Client: The target is an HPr domain-containing protein from Clostridia, possibly just one domain of it. Where does my nanobody sit on it?

Target: MEHKFITFQNTQQIIQFVNMVNKLDFDVDAKYGSRVVDAKSILGVISLASYKTIEVIFHSDADCNPQINKIFDLAS

Starting nanobody: DVQLVESGGGLVQPGGSLRLSCAASESISSMKLMAWYRQGPGEQRELVAVILSSGMTLYADSVKGRFTISRDNAKNMVYLLMSNLRPEDTAVYYCNRDNRPPWGQGTQVTVSS

Predicted starting complex, target first:
């Protein structure tokens, strides 16, 4: 299980993020405070996008997954 | 529980246009989101365009300015108008609610000279 943080600069980054997450074979959650949504859901991620920084939880067995790192290169 | 049937695909030359249609078995007016996805040869399915119940539209960078998503709630139809098509747009196109099974058969779009 791996935790990362992301700040979306625009709605285009939301689409890119959801596209990349949907390619993952494991569950991914997006979280802000007590709000948790499925990160594979466009509506779910949009509902959190108004917050400055959200937590992303990758339910992967691997500690360092290259697919996860590629996703976060988009946000930098 | 919702059946979605895609149509309107075909063979077209680069620079051409097509309009894809998505027929829903239930009222789309109650659906917060409808979207088009595509899957190219050897590729995973990717999101192309989104329309929210509010009327807001969102597009992948690769199609922004060329594709237009729309819907007709009275006819339970969602459309994708594709303009200035490129070979890289070649794919099977699917409509869906929010990446939720079941998926339809899709409609093949082939852009080739």
């Amino acid at each position: 299980m791996e935790h990362k943080f992301i700040t979306f600069q625009n709605t285009q980054q939301i689409i890119q993020f959801v596209n990349m997450v949907n390619k993952l074979d494991f569950d991914v959650d997006a979280k802000y405070g007590s709000r948790v949504v499925d990160a594979k859901s466009i509506l779910g991620v949009i509902s959190l996008a108004s917050y400055k920084t959200i937590e992303v939880i990758f339910h992967s067995d691997a500690d360092c997954n290259p697919q996860i790192n590629k996703i976060f290169d988009l946000a930098s | 529980d919702v059946q979605l049937v895609e149509s309107g695909g075909g063979l077209v030359q680069p620079g051409g246009s097509l309009r894809l249609s998505c027929a829903a078995s239930e009222s789309i007016s109650s659906m917060k989101l409808m979207a088009w996805y595509r899957q190219g040869p050897g590729e995973q399915r990717e999101l192309v365009a989104v329309i929210l119940s509010s009327g807001m539209t969102l597009y992948a960078d690769s199609v922004k300015g060329r594709f237009t998503i729309s819907r007709d709630n009275a006819k339970n139809m969602v459309y994708l108008l594709m303009s200035n098509l490129r070979p890289e747009d070649t794919a099977v196109y699917y409509c869906n609610r929010d990446n939720r099974p079941p998926w339809g058969q899709g409609t093949q779009v082939t852009v080739s000279s």

Consultant: On a mostly helical surface, where the target's hydrophobic Ile15, Ile42 and Leu43 lie alongside its polar Gln12, Asn19, Asn22 and Ser41. All three CDR loops and several framework residues of the binder make contact. Numbering is sequential along each chain, with no antibody scheme. The structures and binding effects are all computed, so they are plausible estimates rather than measurements. Each trial changes the best binder so far, which we call the reference.

Client: Would Leu33Tyr/Leu52Val be expected to bind less well than the starting reference?

Consultant: Yes, weaker binding is predicted. In the reference, CDR1's Leu33 rests against the target's Ile42 and Leu43, while CDR2's Leu52 only grazes Leu43. The variant has no reliable placement on the target. Tyrosine may be too bulky here, but this trial cannot separate the two changes.

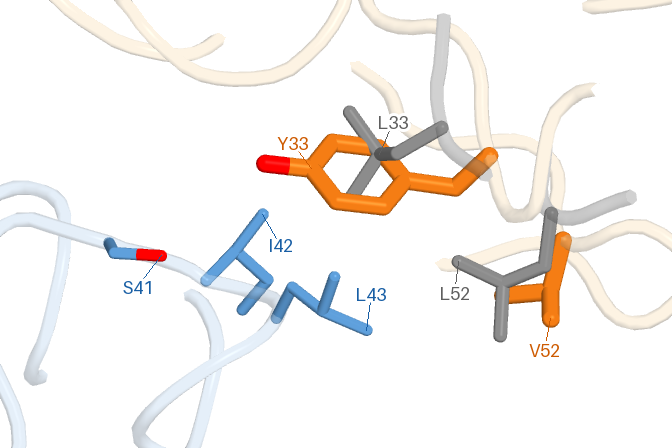
Leu33Tyr/Leu52Val near target Ser41, Ile42 and Leu43, with old side chains gray, new ones orange and target residues blue. Each close-up shows one of several predicted models, with close polar atoms joined by dashes; only those that persist from model to model count as bonds in the text.

Client: Is Asp98Leu a poorer binder than the reference?

Consultant: Yes, it is predicted to be far poorer. Asp98, in CDR3, hydrogen-bonds to the target's Ser41 and to the backbone of Ile42 and Leu43. A carboxylate is well suited to accepting bonds from backbone amides. Leucine's side chain cannot do that, which probably explains why no convincing complex emerges.

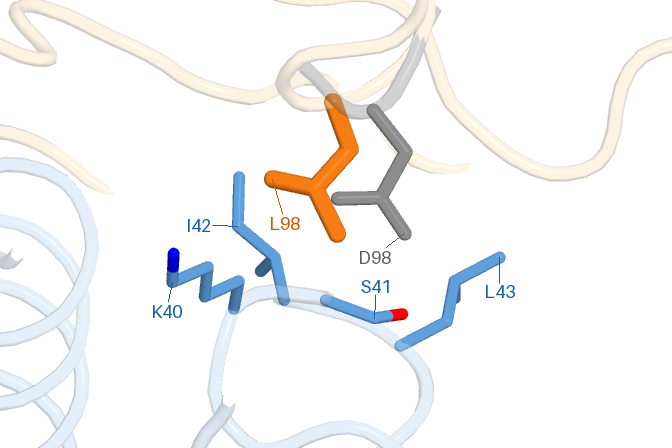
Asp98Leu, overlaid on the reference pose, beside target Lys40, Ser41, Ile42 and Leu43.

Client: Should Lys32Val/Tyr59Ser be considered a downgrade?

Consultant: No, it is modelled as a lateral move, so the reference stays. Valine in CDR1 keeps lysine's contact with target Leu43. In CDR2, position 59 loses its backbone hydrogen bond to target Gln12 and only brushes that residue and Ile15. Elsewhere, binder Leu58 reaches target Ile46, binder Gln44 and Asp61 lose hydrogen bonds, and Asp98 loses its packing against target Ile42.

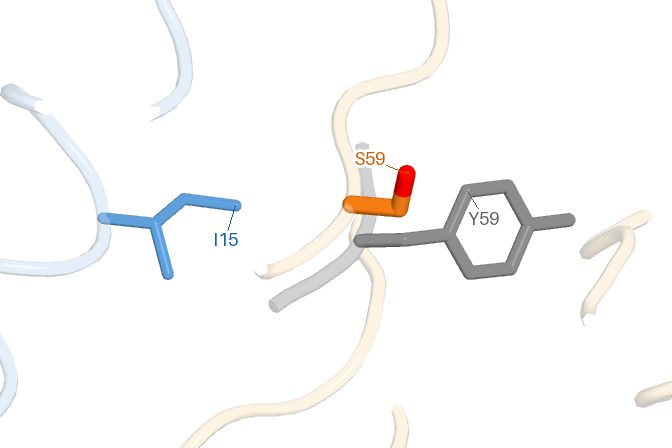
Tyr59Ser beside target Ile15.

Client: Is Leu33Tyr/Asp98Glu worse at binding?

Consultant: Yes, it is expected to be worse, and its position on the target is uncertain. Glutamate keeps the charge but is longer, which could misalign the bonds to target Ser41 and the adjoining backbone. Tyrosine could also crowd target Ile42 and Leu43, so neither change takes the blame alone.

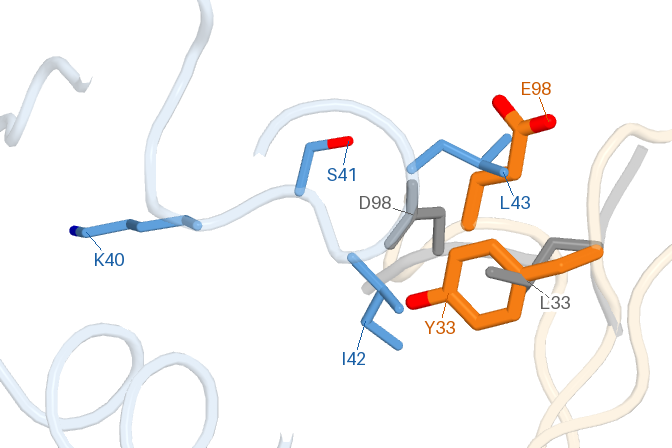
Leu33Tyr/Asp98Glu, overlaid on the reference pose, with target Lys40 through Leu43.

Client: Is Leu33Phe alone likely to harm binding?

Consultant: Yes, it is predicted to be very harmful. Leucine's fit against target Ile42 and Leu43 gives way to no dependable arrangement. Phenylalanine is also hydrophobic, so the likely trouble is the size and shape of its ring.

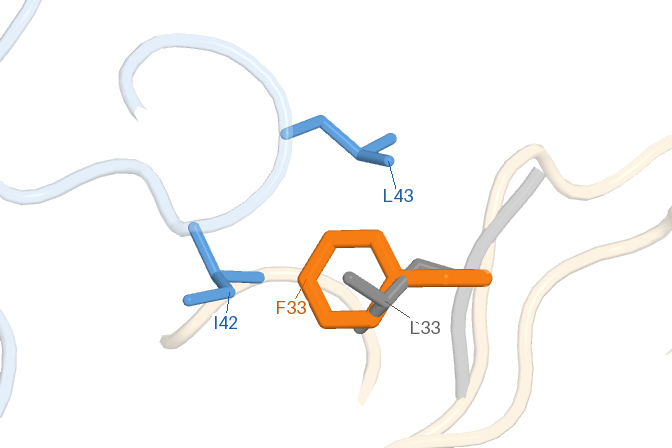
Leu33Phe next to target Ile42 and Leu43.

Client: Would Tyr59Gln/Asn99His be expected to bind less well?

Consultant: No, comparable binding is predicted, and the reference stands. Glutamine preserves the bond to target Gln12, which comes from the binder's backbone and so need not require tyrosine. In CDR3, histidine lies against target Asn22, where asparagine makes a hydrogen bond. Binder Asp61 also loses its packing against Gln12.

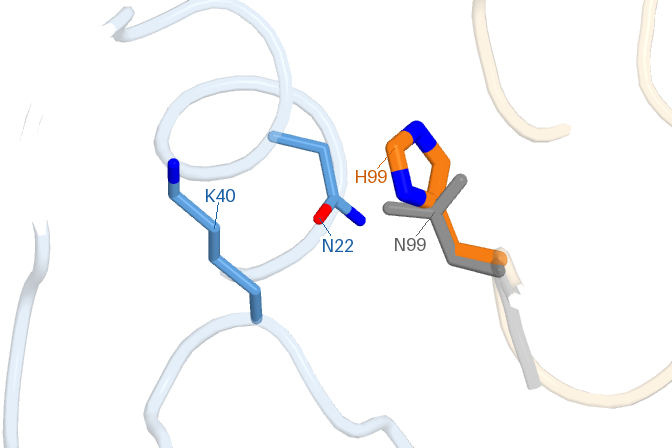
Asn99His with target Asn22 and Lys40.

Client: Is Lys32Met a poorer binder?

Consultant: No, it is computed to be equivalent and is not carried forward. Methionine leans on target Leu43 just as lysine does. That suggests the contact uses lysine's hydrocarbon stem and has little need of its charge.

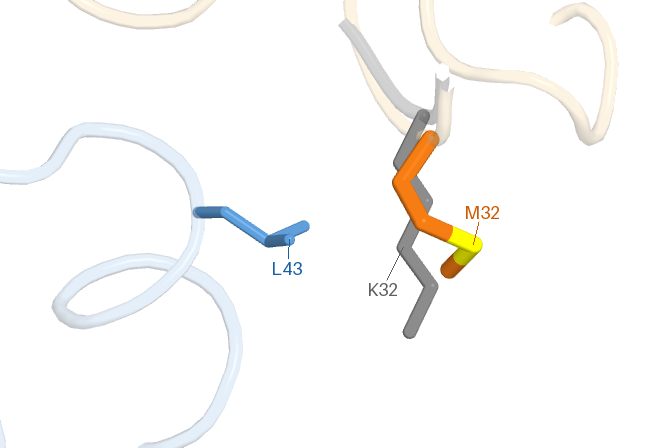
Lys32Met beside target Leu43.

Client: Should Leu58Tyr/Asp98Leu count as a downgrade?

Consultant: Yes, a large predicted downgrade, with no trustworthy bound structure. In the reference, CDR2's Leu58 touches target Thr11 and Ile15. Asp98Leu is very damaging by itself, so losing aspartate's hydrogen bonds is probably explanation enough, and we learn little about the tyrosine.

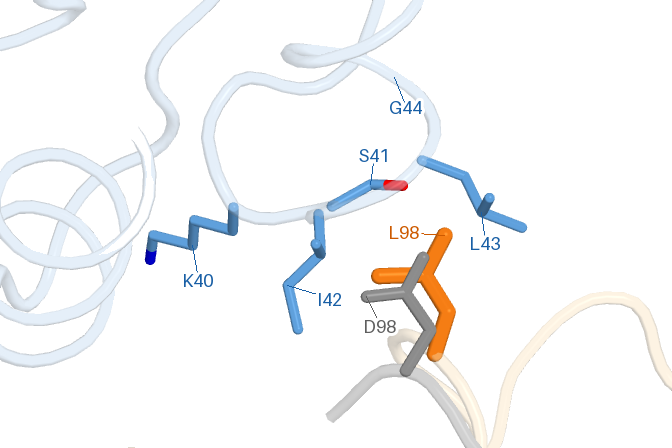
Asp98Leu, overlaid on the reference pose, with target Lys40 through Gly44.

Client: Is Asn99Ile worse at binding?

Consultant: Yes, it is predicted to be worse, and the binder finds no clear placement. Isoleucine's side chain cannot make the hydrogen bond to target Asn22. Yet the histidine variant manages without that bond, so isoleucine's branched shape or wholly nonpolar character may be the real difficulty.

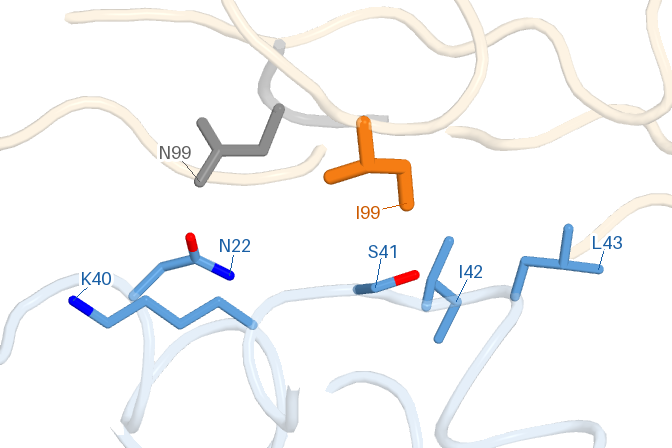
Asn99Ile with target Asn22 and Lys40 through Leu43.

Client: Is Leu58Gly/Asn99Leu likely to be harmful?

Consultant: Yes, harm to binding is expected. Glycine removes the side chain that meets target Thr11 and Ile15, and leucine puts a nonpolar group where asparagine bonds to target Asn22. Either could matter, and the modelled complex is too uncertain to say which.

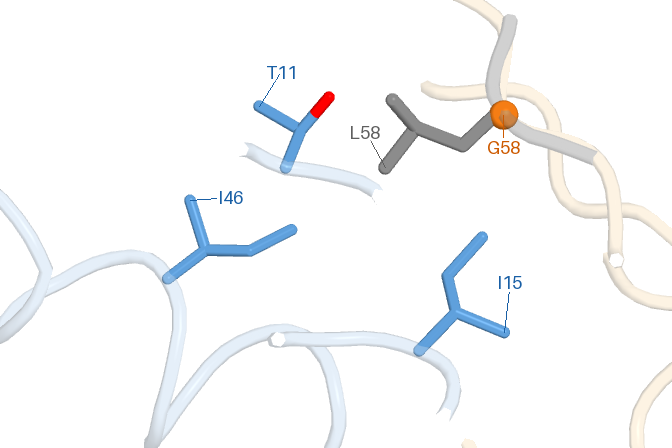
Leu58Gly, overlaid on the reference pose, near target Thr11, Ile15 and Ile46.

Client: Does Leu58Tyr/Asn99Tyr lose or gain affinity?

Consultant: Neither, by prediction, so the starting design remains the reference. Tyr58 retains leucine's contacts with target Thr11 and Ile15, and Tyr99 replaces the hydrogen bond to target Asn22 with packing. Binder Leu47 loses touch with target Ile15, as does binder Asp61 with target Gln12. Together with the histidine result, this suggests that position 99 accepts a ring bearing a polar group.

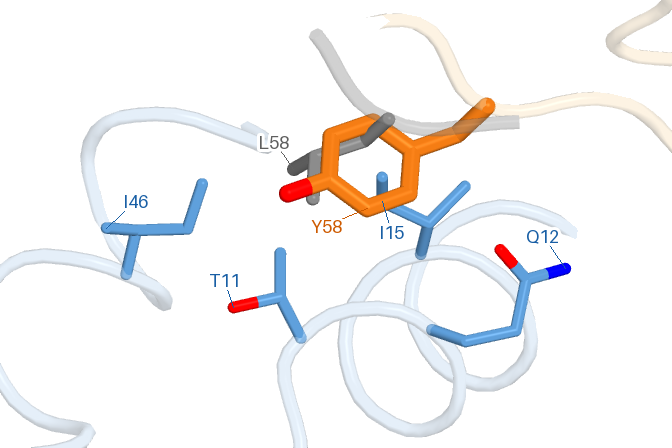
Leu58Tyr among target Thr11, Gln12, Ile15 and Ile46.

Client: Would weaker binding be expected from Asp98Trp?

Consultant: Yes, much weaker binding is predicted, with no credible docked arrangement. Tryptophan is bulky and cannot accept aspartate's hydrogen bonds around target Ser41, Ile42 and Leu43. As with leucine, hydrophobic surface seems a poor substitute for those bonds.

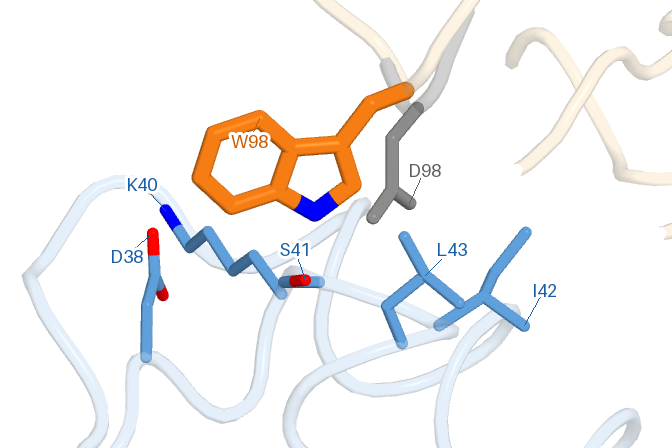
Asp98Trp, overlaid on the reference pose, with target Asp38 and Lys40 through Leu43.

Client: Is Leu33Phe/Tyr59Lys a poorer binder?

Consultant: Yes, it is modelled as poorer. Its placement is unresolved, so neither the packing against target Ile42 and Leu43 nor the backbone bond to target Gln12 can be assessed. Phenylalanine is the likelier cause, given its effect alone. The contacts do not explain why the pair suffers less than that single change.

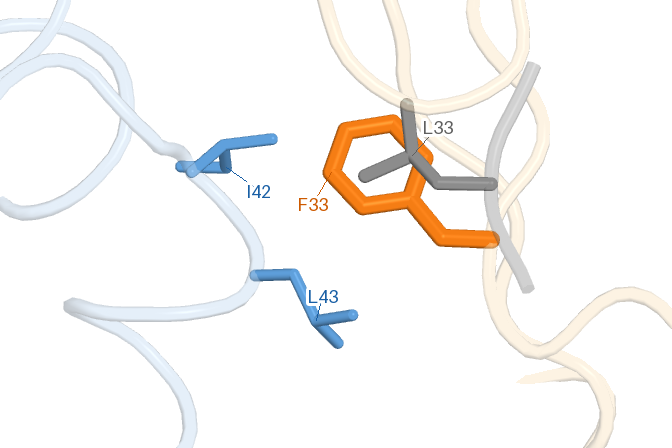
Leu33Phe beside target Ile42 and Leu43.

Client: Should Leu58Met be considered a downgrade?

Consultant: No, it is a predicted upgrade and becomes the new reference. Methionine keeps leucine's contacts with target Thr11 and Ile15 and also reaches Ile14 and Ile46. Its longer, flexible chain probably fits this hydrophobic patch more fully. Binder Lys64 gains packing against target Gln12. The improvement comes despite lost hydrogen bonds from binder Tyr59 and Asp61 to Gln12, and from binder Gln44 to the backbone of target Lys23.

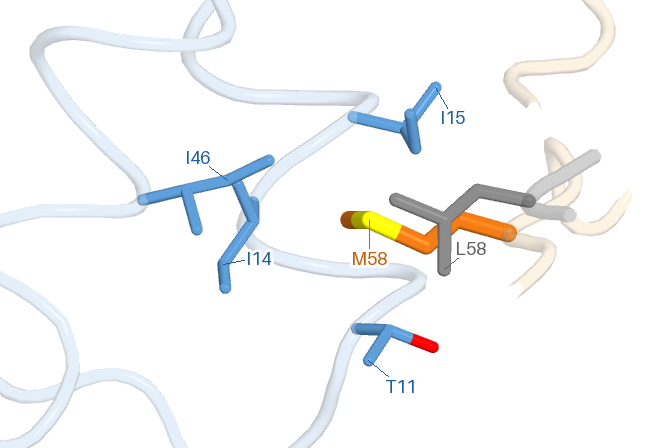
Leu58Met among target Thr11, Ile14, Ile15 and Ile46.

Client: Does Leu33Ala lose or gain affinity relative to this new reference?

Consultant: It is predicted to lose affinity, so leucine stays. Alanine still touches target Leu43 but no longer reaches Ile42, and binder Asp98 shifts its packing from Ile42 to Leu43. Alanine appears too small for a space where aromatic rings appear too large.

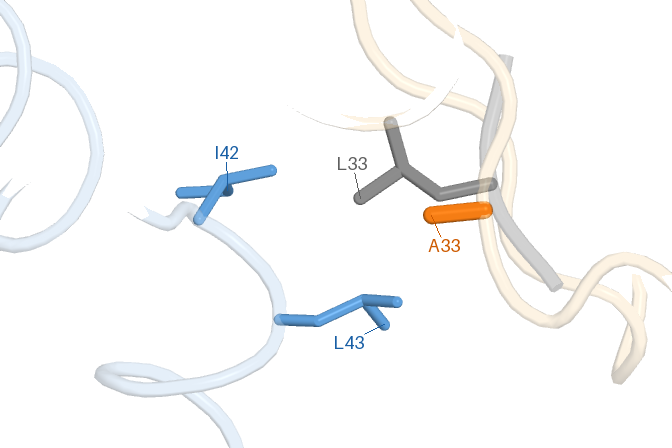
Leu33Ala next to target Ile42 and Leu43.

Client: Is Lys32Val/Pro101Arg worse at binding than the reference?

Consultant: No, it is predicted to be better, and both changes are kept. Valine meets target Leu43 as lysine does, while neither proline nor arginine at CDR3 position 101 makes a lasting target contact. Binder Val50 loses its contact with target Ile42. These contacts do not explain the gain, and neither change is tried alone.

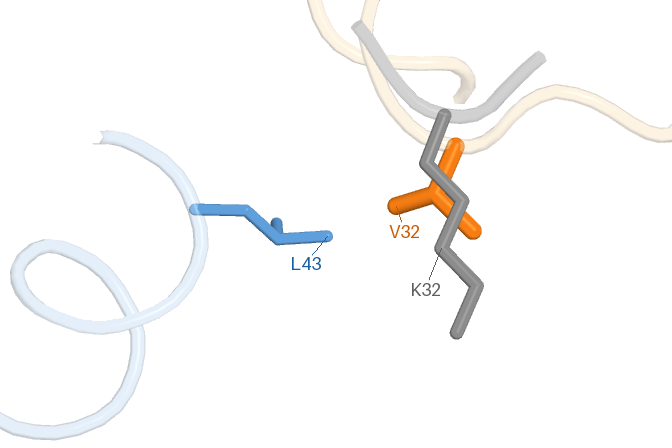
Lys32Val beside target Leu43.

Client: Which design comes out best overall?

Consultant: The one carrying Lys32Val/Leu58Met/Pro101Arg. It is predicted to bind far better than the starting nanobody, though confidence in its modelled interface is only moderate.

Its sequence: DVQLVESGGGLVQPGGSLRLSCAASESISSMVLMAWYRQGPGEQRELVAVILSSGMTMYADSVKGRFTISRDNAKNMVYLLMSNLRPEDTAVYYCNRDNRRPWGQGTQVTVSS

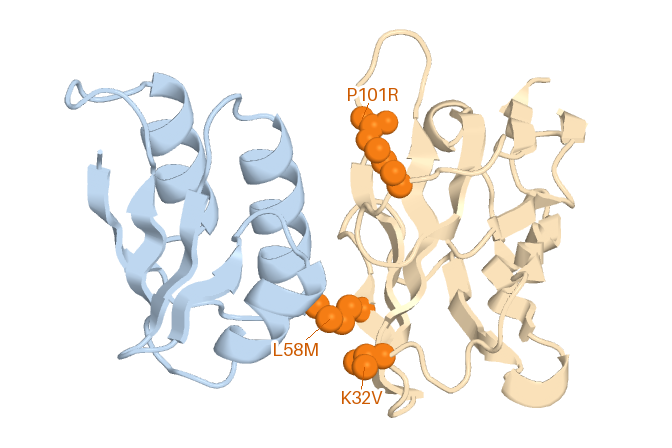
The whole final complex, with the target pale blue, the binder pale orange and the Lys32Val/Leu58Met/Pro101Arg side chains as orange spheres.

Client: What does this target want from a binder?

Consultant: The predictions favor a polar anchor with well-fitted hydrophobic side chains around it. The anchor is binder Asp98, bonded to target Ser41 and the backbone of Ile42 and Leu43. Binder position 33 does best with a medium aliphatic side chain, leucine, against those same two hydrophobic residues. Position 58 favors flexible methionine, spanning target Thr11, Ile14, Ile15 and Ile46. Framework Leu47 also contacts target Ile15 and Ile42 and bonds through its backbone to Asn19, though no trial varies it.

Other binder positions look more forgiving. Lysine, methionine and valine at 32 all meet target Leu43, and position 59 takes serine or glutamine in paired changes. Facing target Asn22, position 99 suits asparagine, with histidine or tyrosine tolerated in pairs. Val32 and Arg101 are favored together, for reasons that remain unclear.

The predictions argue against hydrophobic replacements at 98, aromatic rings or alanine at 33, and isoleucine at 99. Glycine at 58 and leucine at 99 are also disfavored, at least in combination.